# Designing a Nanobody Interface on a Bacillales Metallo-beta-lactamase Family Protein

The target is a metallo-beta-lactamase family protein from Bacillales, and the sequence shown may be only one domain of it: MIRKNHLYQLTFLPRVFPVSCYLIEEEHELTLIDAALPYSTNAILNHEKMIGKPITRIVLTHAHDDHVGSLDSLKNILSEAKVYISEREALILKGDKTILPHESPLPIRGGVPKKVRTIPDVYLKDGDIIGSLQALSTPGHTPGSMSFIDTRDQSIIAGDAFQTRGGIAVSGR

The binder is a nanobody of 113 residues, numbered sequentially along the chain, and this is its starting sequence: QVQLQESGGGLVQAGGSLRLSCAASGNIDSLYFMGWYRQAPGKEREFVAAILGGGSTNYADSVKGRFTISRDNAKNTVYLQMNSLKPEDTAVYYCASGDGDYWGQGTQVTVSS

Structure prediction before any mutation:
Amino acid sequence: MIRKNHLYQLTFLPRVFPVSCYLIEEEHELTLIDAALPYSTNAILNHEKMIGKPITRIVLTHAHDDHVGSLDSLKNILSEAKVYISEREALILKGDKTILPHESPLPIRGGVPKKVRTIPDVYLKDGDIIGSLQALSTPGHTPGSMSFIDTRDQSIIAGDAFQTRGGIAVSGR
Amino acid sequence: QVQLQESGGGLVQAGGSLRLSCAASGNIDSLYFMGWYRQAPGKEREFVAAILGGGSTNYADSVKGRFTISRDNAKNTVYLQMNSLKPEDTAVYYCASGDGDYWGQGTQVTVSS
């Protein structure tokens, strides 16, 4: 686990197929960005305990199956946590690979989840505020991909989109 | 709680092909990551190829373009198609899952020059 300012980064499969999720510390709560692999639930919950603040928000950058793997398990345990995703990615989260009008004609690459049961609570738009984070629409990797700026220090969490300036973000490979 | 069984190893001439299989059983979350590793005599175990439950793959540079990993989720089986084999590919090949927590017994691949 890597910590910088208000951000804790958890990386799974670091040498082979790196997949990251992030805990963003607020005054009394945590925001989880992405849910990593299906077997990541206990590691995420252990870091919640170590920090000593509850995860109250689960915020998804995009809906590839290696970013939402623990979503159902976490939501079952953290039943009061609110789930945030862009409206476009919510369709992909249901398993819909359809390319919409005005999108690149290239198919969505990578694994799309087939069995996620969690229904998002909040559909994000460009510019939306989630605690200390501001959402930024960054389509490309998937059509509805989002990145997040921590407004306290201008660090950027891009998921798989880009390496960024002004903050630390690690692309999964 | 995970069992992995490799098969398909053997002796092959350089330039030839082999297909390895890994039959898996156990906890479905632990089988989300499946990978192949290899260990040559006197060397450390090294990564070869990996596949995730959603189909995303990664390869070591030394095997890109020659090896293909695939999976059949209905059979819980992962395959490694090895083409254009070189003597340097000679090793015991291991199937792994669960972020490296579970390993098969290994299958020998020997590539003769």

The structures and outcomes described here are computed by a structural model, not measured, so they are plausible but unverified.

The modelled site on the target is mostly greasy, with an acidic edge. Leu13, Val16 and Phe17 form one nonpolar stretch, Leu37, Pro38 and Tyr39 form another, and Asp65 and Asp66 supply negative charge. On the starting nanobody, CDR1 contributes Asp29, Tyr32 and Phe33, CDR2 contributes Leu52, Gly54, Ser56 and Asn58, and CDR3 contributes Asp99. Phe47, from the framework, rests against the target's Val16. Each variant below is compared with the running best, which at the outset is the starting design.

1. What happens if p.Asp29Glu/p.Leu52Tyr lengthens an acid in CDR1 and puts an aromatic ring in CDR2? In the starting design, Asp29 touches the target's Pro38, while Leu52 sits against Phe17 and Asp66. The variant is predicted to bind more weakly, and the running best stands. The model finds no reliable placement for either new side chain. Tyr is bulkier and more polar than Leu, which may suit this spot poorly, but the pair doesn't show which mutation matters.

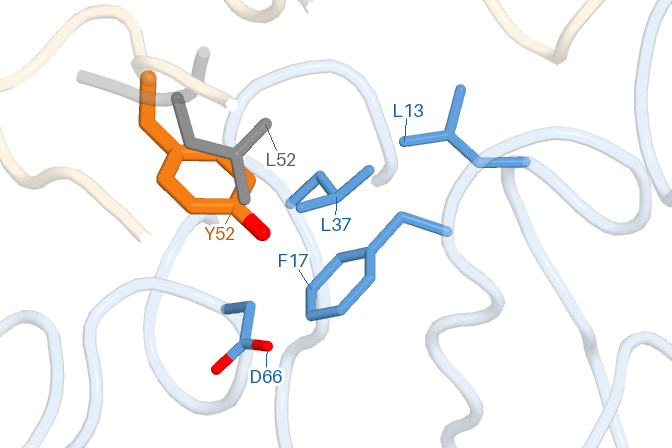
Close-up of p.Leu52Tyr near the target's Leu13, Phe17, Leu37 and Asp66, with the old side chain in gray, the new one in orange and the target's residues in blue. The close-ups each come from a single predicted structure, whose polar contacts are dashed; the text goes by what most predictions agree on, which may be fewer bonds.

2. Can the acid in CDR3 be exchanged for a base, as in p.Asp99Arg? Asp99 lies against the target's Leu13 and Tyr39. This single mutation is computed to be unfavorable, so Asp99 stays. No trustworthy contacts can be read for Arg99. The switch from a short, negative side chain to a long, positive one is the probable cause, though size and charge change together here.

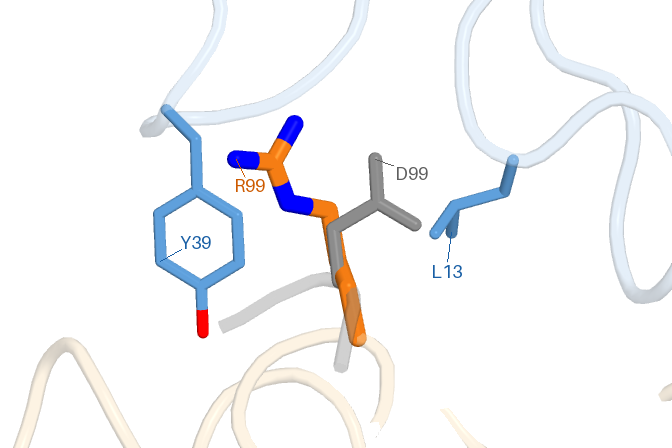
Close-up of p.Asp99Arg beside the target's Leu13 and Tyr39.

3. How does the site take p.Tyr32Arg/p.Leu52Pro? Tyr32 covers the target's Leu37 and Pro38 and hydrogen-bonds to Asp65; Leu52 packs against Phe17 and Asp66. Predicted binding is weaker, and neither mutation is carried forward. The model is unsure where both new residues go. Arg would bring positive charge near Asp65, yet it lacks the aromatic ring that covers Leu37 and Pro38, and that loss may count for more. The effect of Pro52 can't be separated from it.

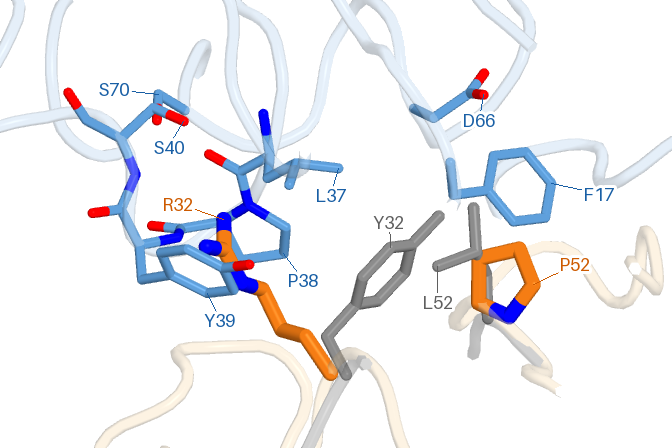
Close-up of p.Tyr32Arg/p.Leu52Pro laid onto the earlier design's pose, with the target's Phe17, Leu37, Pro38 and Asp66 among the residues drawn.

4. What if both positions become small or polar, with p.Asp29Ser/p.Leu52Gln? Asp29 again starts on the target's Pro38, and Leu52 on Phe17 and Asp66. The variant is expected to bind more weakly than the running best, which is unchanged. Neither Ser29 nor Gln52 has contacts that can be trusted. Replacing nonpolar Leu with polar Gln probably weakens the fit to Phe17, but the loss of Asp29's charge could also contribute.

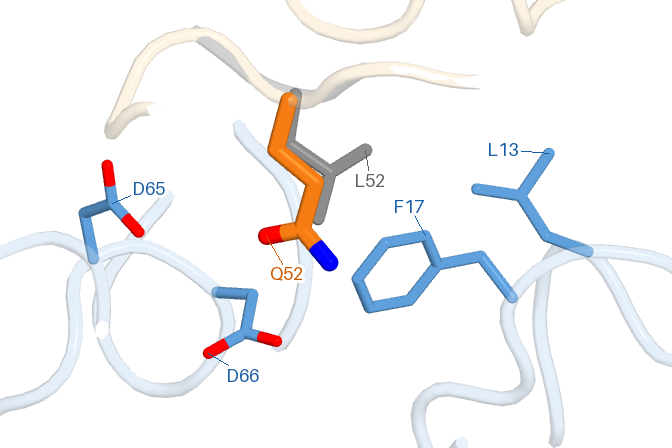
Close-up of p.Leu52Gln laid onto the earlier design's pose, near the target's Leu13, Phe17, Asp65 and Asp66.

5. Would a purely greasy side chain do at the end of CDR2, as in p.Asn58Ile? The side chain of Asn58 hydrogen-bonds to the backbone of the target's Val16 and also packs on Phe17. The mutation is computed to be unfavorable, and Asn58 is kept. The model gives Ile58 no dependable position. A likely reason is that Ile's side chain cannot hydrogen-bond, so the link to Val16 has no replacement.

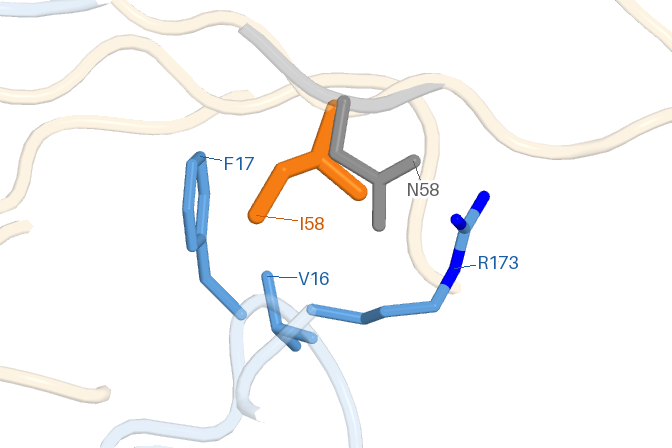
Close-up of p.Asn58Ile laid onto the earlier design's pose, near the target's Val16, Phe17 and Arg173.

6. Can CDR1 manage with smaller side chains, through p.Tyr32His/p.Phe33Leu? Tyr32 covers the target's Leu37 and Pro38 and hydrogen-bonds to Asp65, while Phe33 fills in against Leu13 and Val16. The double variant is predicted to bind more weakly and is dropped. No firm contacts emerge for His32 or Leu33. Both changes reduce the nonpolar aromatic surface facing a greasy region, which may explain the result, but the two are not tested apart.

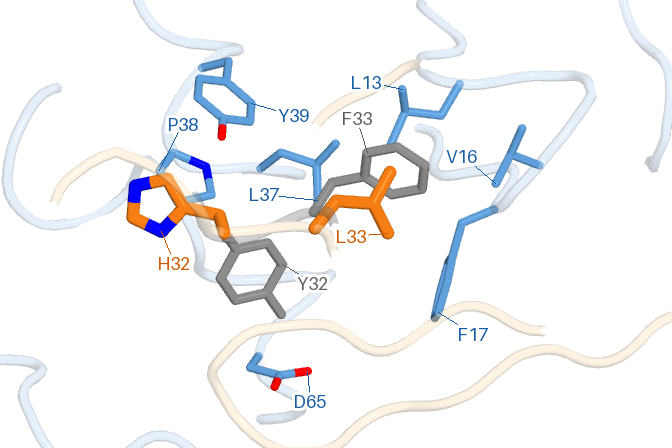
Close-up of p.Tyr32His/p.Phe33Leu, with the target's Leu13, Val16, Phe17, Leu37, Pro38, Tyr39 and Asp65.

7. Is there space for an aromatic side chain in CDR3, as in p.Gly98Tyr? Gly98 only grazes the target's Tyr39, which might suggest room to grow. The mutation is nonetheless computed to be unfavorable, leaving Gly98 in place. The model cannot settle on a pose for Tyr98. Going from no side chain to a large one may simply crowd the spot.

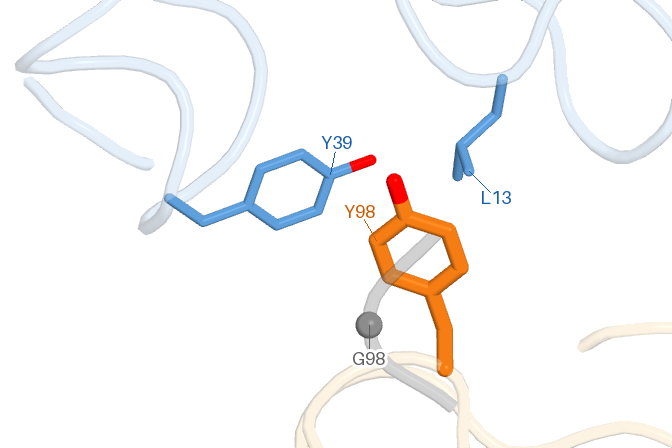
Close-up of p.Gly98Tyr near the target's Leu13 and Tyr39.

8. What does p.Tyr32Ile/p.Asp99Tyr do, removing a ring from CDR1 and adding one to CDR3? Tyr32 touches the target's Leu37 and Pro38 and hydrogen-bonds to Asp65; Asp99 packs on Leu13 and Tyr39. Predicted binding weakens, so both original residues remain. Neither Ile32 nor Tyr99 can be placed with confidence. Ile is nonpolar but not aromatic, and Tyr99 lacks the acid's charge; either could be at fault.

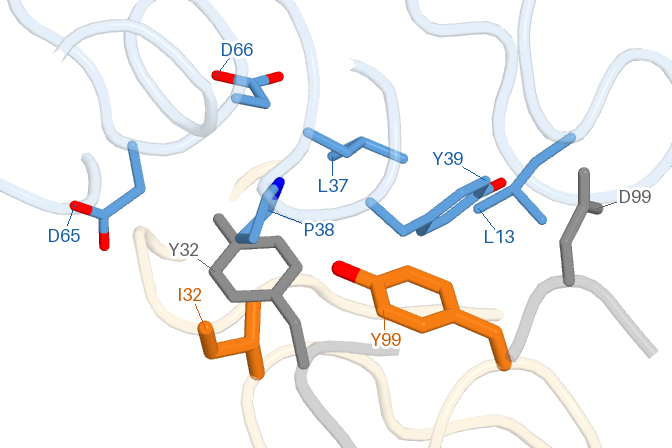
Close-up of p.Tyr32Ile/p.Asp99Tyr, with the target's Leu13, Leu37, Pro38, Tyr39, Asp65 and Asp66.

9. Since Leu52 sits close to an acid, would a base help, as in p.Leu52Arg? Leu52 packs on the target's Phe17 and Asp66. On its own, this mutation is predicted to make binding weaker, and Leu52 is retained. The model offers no settled contacts for Arg52. Any attraction to Asp66 apparently fails to make up for losing a compact nonpolar side chain beside Phe17.

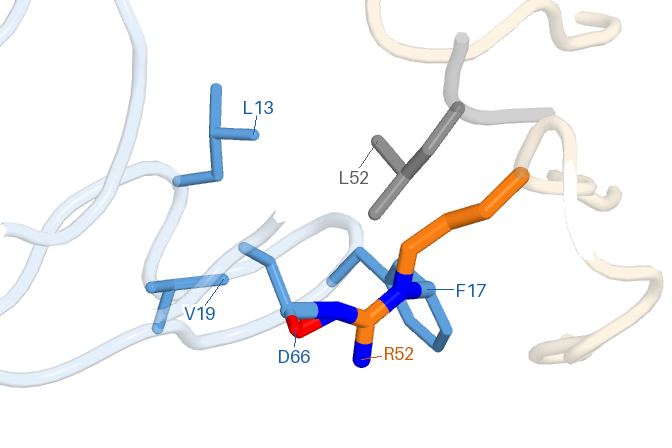
Close-up of p.Leu52Arg near the target's Leu13, Phe17, Val19 and Asp66.

10. What if Tyr32 loses only its hydroxyl while CDR2 gains a ring, through p.Tyr32Phe/p.Thr57Tyr? Tyr32 packs on the target's Leu37 and Pro38 and hydrogen-bonds to Asp65; Thr57 makes only slight contact with Phe17. This variant is predicted to bind more tightly and becomes the running best, carrying both mutations forward. Phe32 gives up the hydrogen bond but now packs on Leu37, Pro38, Asp65 and Asp66. Tyr57 still has only a light touch on Phe17. Keeping a nonpolar ring at 32 plausibly suits this greasy patch, though the gain belongs to the pair.

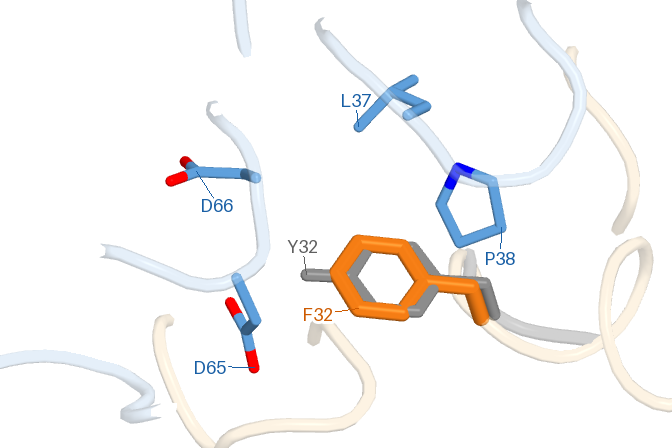
Close-up of p.Tyr32Phe near the target's Leu37, Pro38, Asp65 and Asp66.

11. Does one more carbon on the CDR3 acid matter, as in p.Asp99Glu? In the running best, Asp99 packs on the target's Leu13 and Tyr39, and its backbone hydrogen-bonds to Tyr39. The mutation is computed to be favorable, and Glu99 joins the running best. Its side chain hydrogen-bonds to Tyr39 and to the backbone of Leu13, and it packs on Phe12 as well as Leu13 and Tyr39. Phe32 loses its contact with Asp66. Glu keeps the negative charge and reaches farther, which probably accounts for the added contacts.

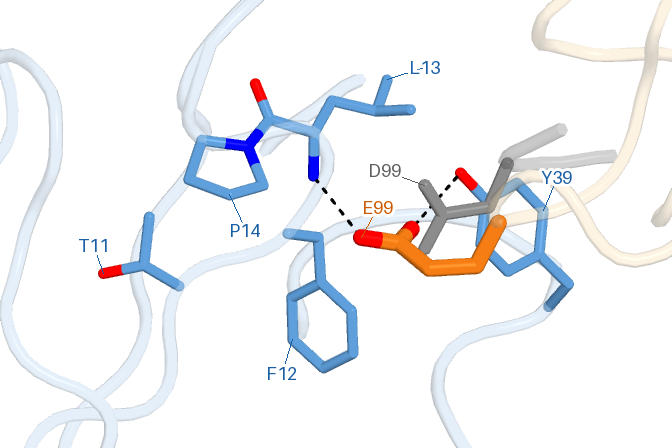
Close-up of p.Asp99Glu, with the target's Thr11, Phe12, Leu13, Pro14 and Tyr39.

12. How does CDR2 respond to p.Leu52Asn/p.Gly54Phe? In the running best, Leu52 packs on the target's Phe17, and Gly54 brushes Asp65. Predicted binding becomes far weaker, so Leu52 and Gly54 stay. Neither replacement has a pose the model trusts. A polar residue at 52 and a bulky one at 54 both look like poor substitutions, but the size of the loss can't be divided between them.

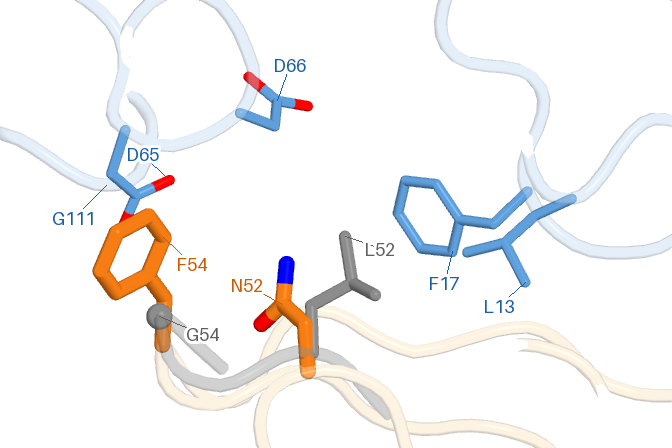
Close-up of p.Leu52Asn/p.Gly54Phe laid onto the earlier design's pose, near the target's Leu13, Phe17, Asp65, Asp66 and Gly111.

13. Can gentler changes in CDR2 alter the fit, through p.Ile51Leu/p.Ser56Gln? Ile51 has no steady contact with the target, and Ser56 packs on Phe17. The variant is predicted to bind more tightly, and both mutations enter the running best. Gln56 still packs on Phe17 and now hydrogen-bonds to Asp66, while Leu51 just reaches Phe17. Elsewhere, Phe32 regains Asp66 and Phe33 adds Phe17. Gln's longer polar side chain likely helps it engage the acid, but Leu51 may share in the gain.

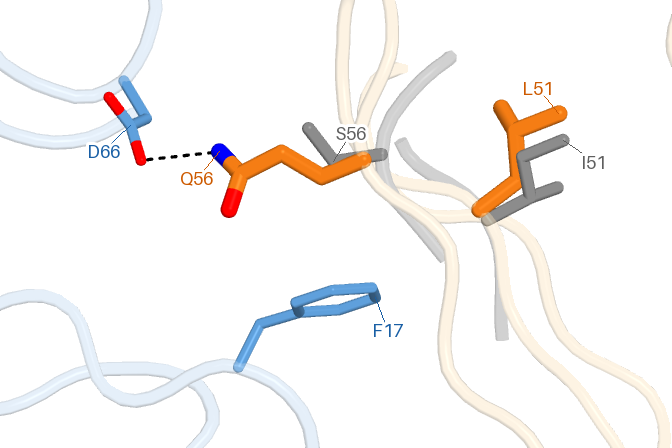
Close-up of p.Ile51Leu/p.Ser56Gln near the target's Phe17 and Asp66.

14. What does the largest side chain do in CDR3, with p.Gly98Trp? In the running best, the backbone of Gly98 hydrogen-bonds to the target's Tyr39. This lone mutation is predicted to bind far more weakly and is not kept. The model loses confidence in the placement of Trp98. As with Tyr at this position, bulk is the likely problem.

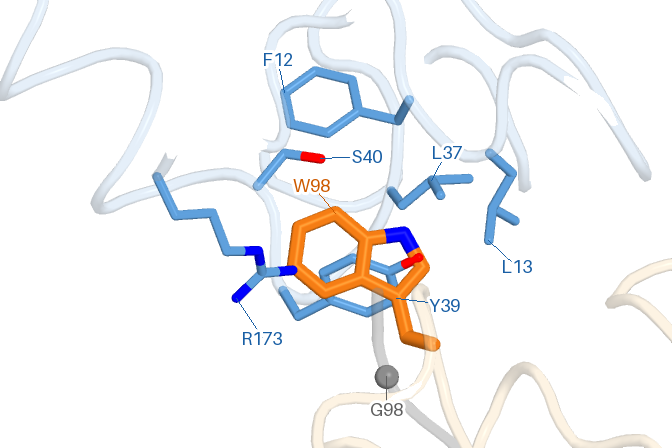
Close-up of p.Gly98Trp laid onto the earlier design's pose, with the target's Phe12, Leu13, Leu37 and Tyr39 among the residues drawn.

15. What follows from p.Gly54Tyr/p.Glu99Asn? Gly54 makes a backbone hydrogen bond to the target's Asp65. Glu99 packs on Phe12, Leu13 and Tyr39, with side-chain hydrogen bonds to Tyr39 and the backbone of Leu13. The variant is computed to be strongly unfavorable, and the running best stands. Tyr54 keeps its backbone bond and adds packing on Asp65 and Lys114. Asn99 keeps the bond to Leu13's backbone and its packing on Tyr39, but loses the rest. Asn is shorter and uncharged, a plausible part of the cause, though Tyr54 may matter too.

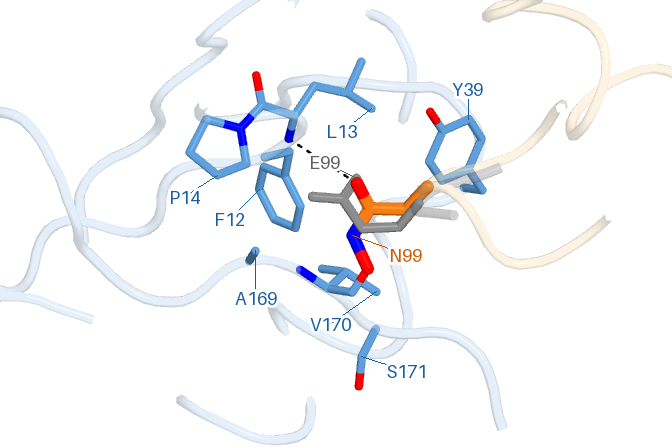
Close-up of p.Glu99Asn, with the target's Phe12, Leu13, Pro14 and Tyr39 among the residues drawn.

16. Can small polar additions be tolerated, as in p.Phe33Tyr/p.Gly98Ser? Phe33 packs on the target's Leu13, Val16 and Phe17, and the backbone of Gly98 hydrogen-bonds to Tyr39. Binding is predicted to be far weaker, so neither mutation is carried forward. The model reaches no clear arrangement for Tyr33 or Ser98. Both changes add a hydroxyl at a largely nonpolar site, which may be unhelpful, but this pair alone doesn't say which one does the damage.

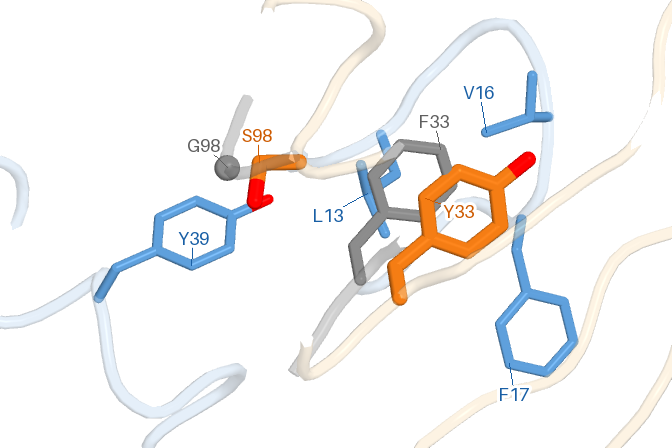
Close-up of p.Phe33Tyr/p.Gly98Ser near the target's Leu13, Val16, Phe17 and Tyr39.

17. What if the same CDR1 change comes with a longer amide in CDR2, as p.Phe33Tyr/p.Asn58Gln? Phe33 again covers Leu13, Val16 and Phe17 on the target, while Asn58 packs on Phe17 and hydrogen-bonds to the backbone of Val16. The variant is predicted to bind more weakly, and the running best is unchanged. Tyr33 keeps all three of its predecessor's contacts. Gln58 packs on Val16 and Phe17 but shows no hydrogen bond. That missing bond is a plausible reason, although Tyr33's extra polarity can't be ruled out.

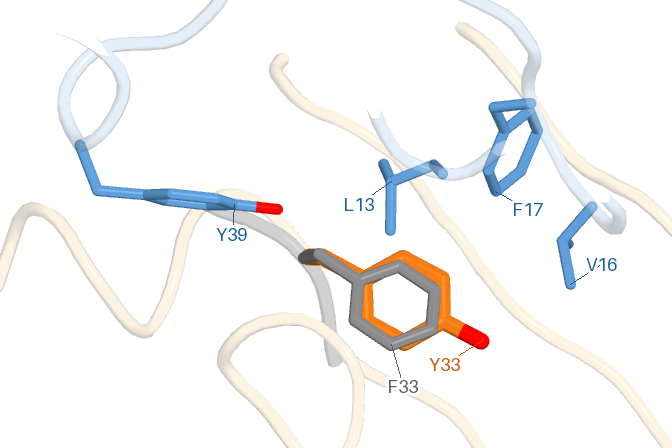
Close-up of p.Phe33Tyr near the target's Leu13, Val16, Phe17 and Tyr39.

18. Would a long base serve better at the end of CDR2, in p.Asn58Arg/p.Gly100Leu? Asn58 hydrogen-bonds to the backbone of the target's Val16 and packs on Phe17; Gly100 has no steady contact. The pair is computed to be favorable and replaces the running best. Arg58 hydrogen-bonds to the backbone of both Arg15 and Val16, and packs on Val16 and Phe17. Leu100 adds only a faint touch on Leu13. Arg's length and several hydrogen-bonding groups probably explain its wider contacts, but Leu100's share is unknown.

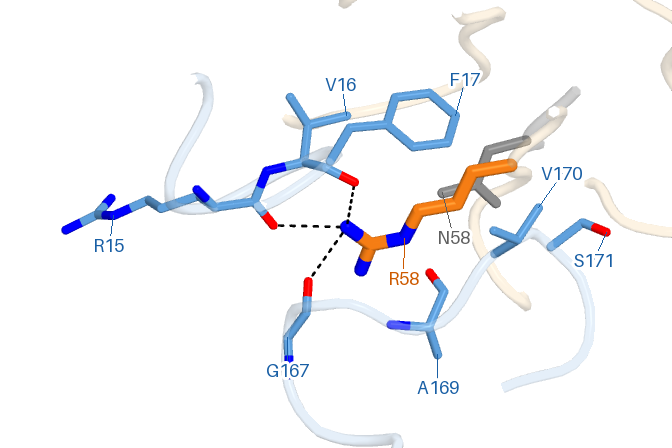
Close-up of p.Asn58Arg, with the target's Arg15, Val16 and Phe17 among the residues drawn.

That variant is the overall best, and it is predicted to bind far more tightly than the starting design. It carries p.Tyr32Phe/p.Ile51Leu/p.Ser56Gln/p.Thr57Tyr/p.Asn58Arg/p.Asp99Glu/p.Gly100Leu, and its sequence is: QVQLQESGGGLVQAGGSLRLSCAASGNIDSLFFMGWYRQAPGKEREFVAALLGGGQYRYADSVKGRFTISRDNAKNTVYLQMNSLKPEDTAVYYCASGELDYWGQGTQVTVSS

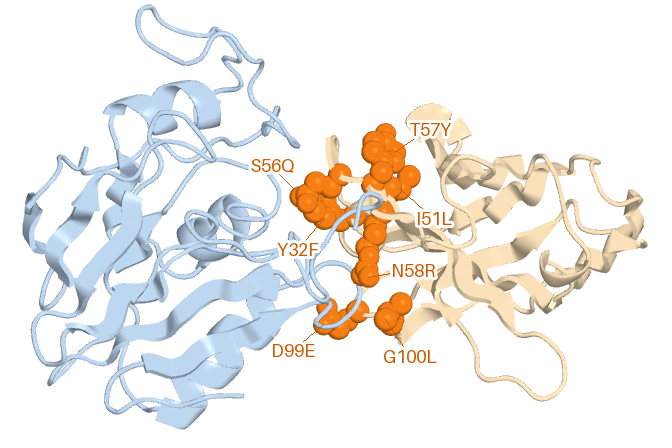
The whole final complex, with the target in pale blue, the binder in pale orange and the side chains that differ from the start as orange spheres.

What does this target want from a binder? The predictions favor a nonpolar core ringed by a few well-placed polar contacts. At position 32, they favor Phe, which covers the target's Leu37 and Pro38 and reaches Asp65 and Asp66; Arg, His and Ile all appear in weaker variants, though always with a second mutation. Phe33 is best left alone, since Leu and Tyr appear only in weaker pairs. Leu52 belongs against Phe17: Arg fails there by itself, and Tyr, Pro, Gln and Asn fail in company.

Around that core, reach and polarity matter. Position 99 favors a long acid: Glu improves on Asp when tested alone, Arg alone is unfavorable, and Tyr and Asn appear in weaker pairs. Position 58 seems to need a side chain that hydrogen-bonds to the target's backbone near Val16. Arg does this most broadly, Ile cannot, and Gln shows no such bond. Gln56 looks useful for engaging Asp66, with the caveat that it arrives together with Leu51.

Finally, the predictions favor leaving the glycines at 54 and 98 small, as both make backbone hydrogen bonds to the target. Tyr and Trp are each unfavorable at 98 on their own, while Ser98 and the aromatics at 54 are seen only in weaker pairs. Asp29 is less certain, because Glu and Ser were tried only alongside changes to Leu52. The things to avoid are bulk at those glycines, polar or charged replacements for Leu52, and a base at position 99.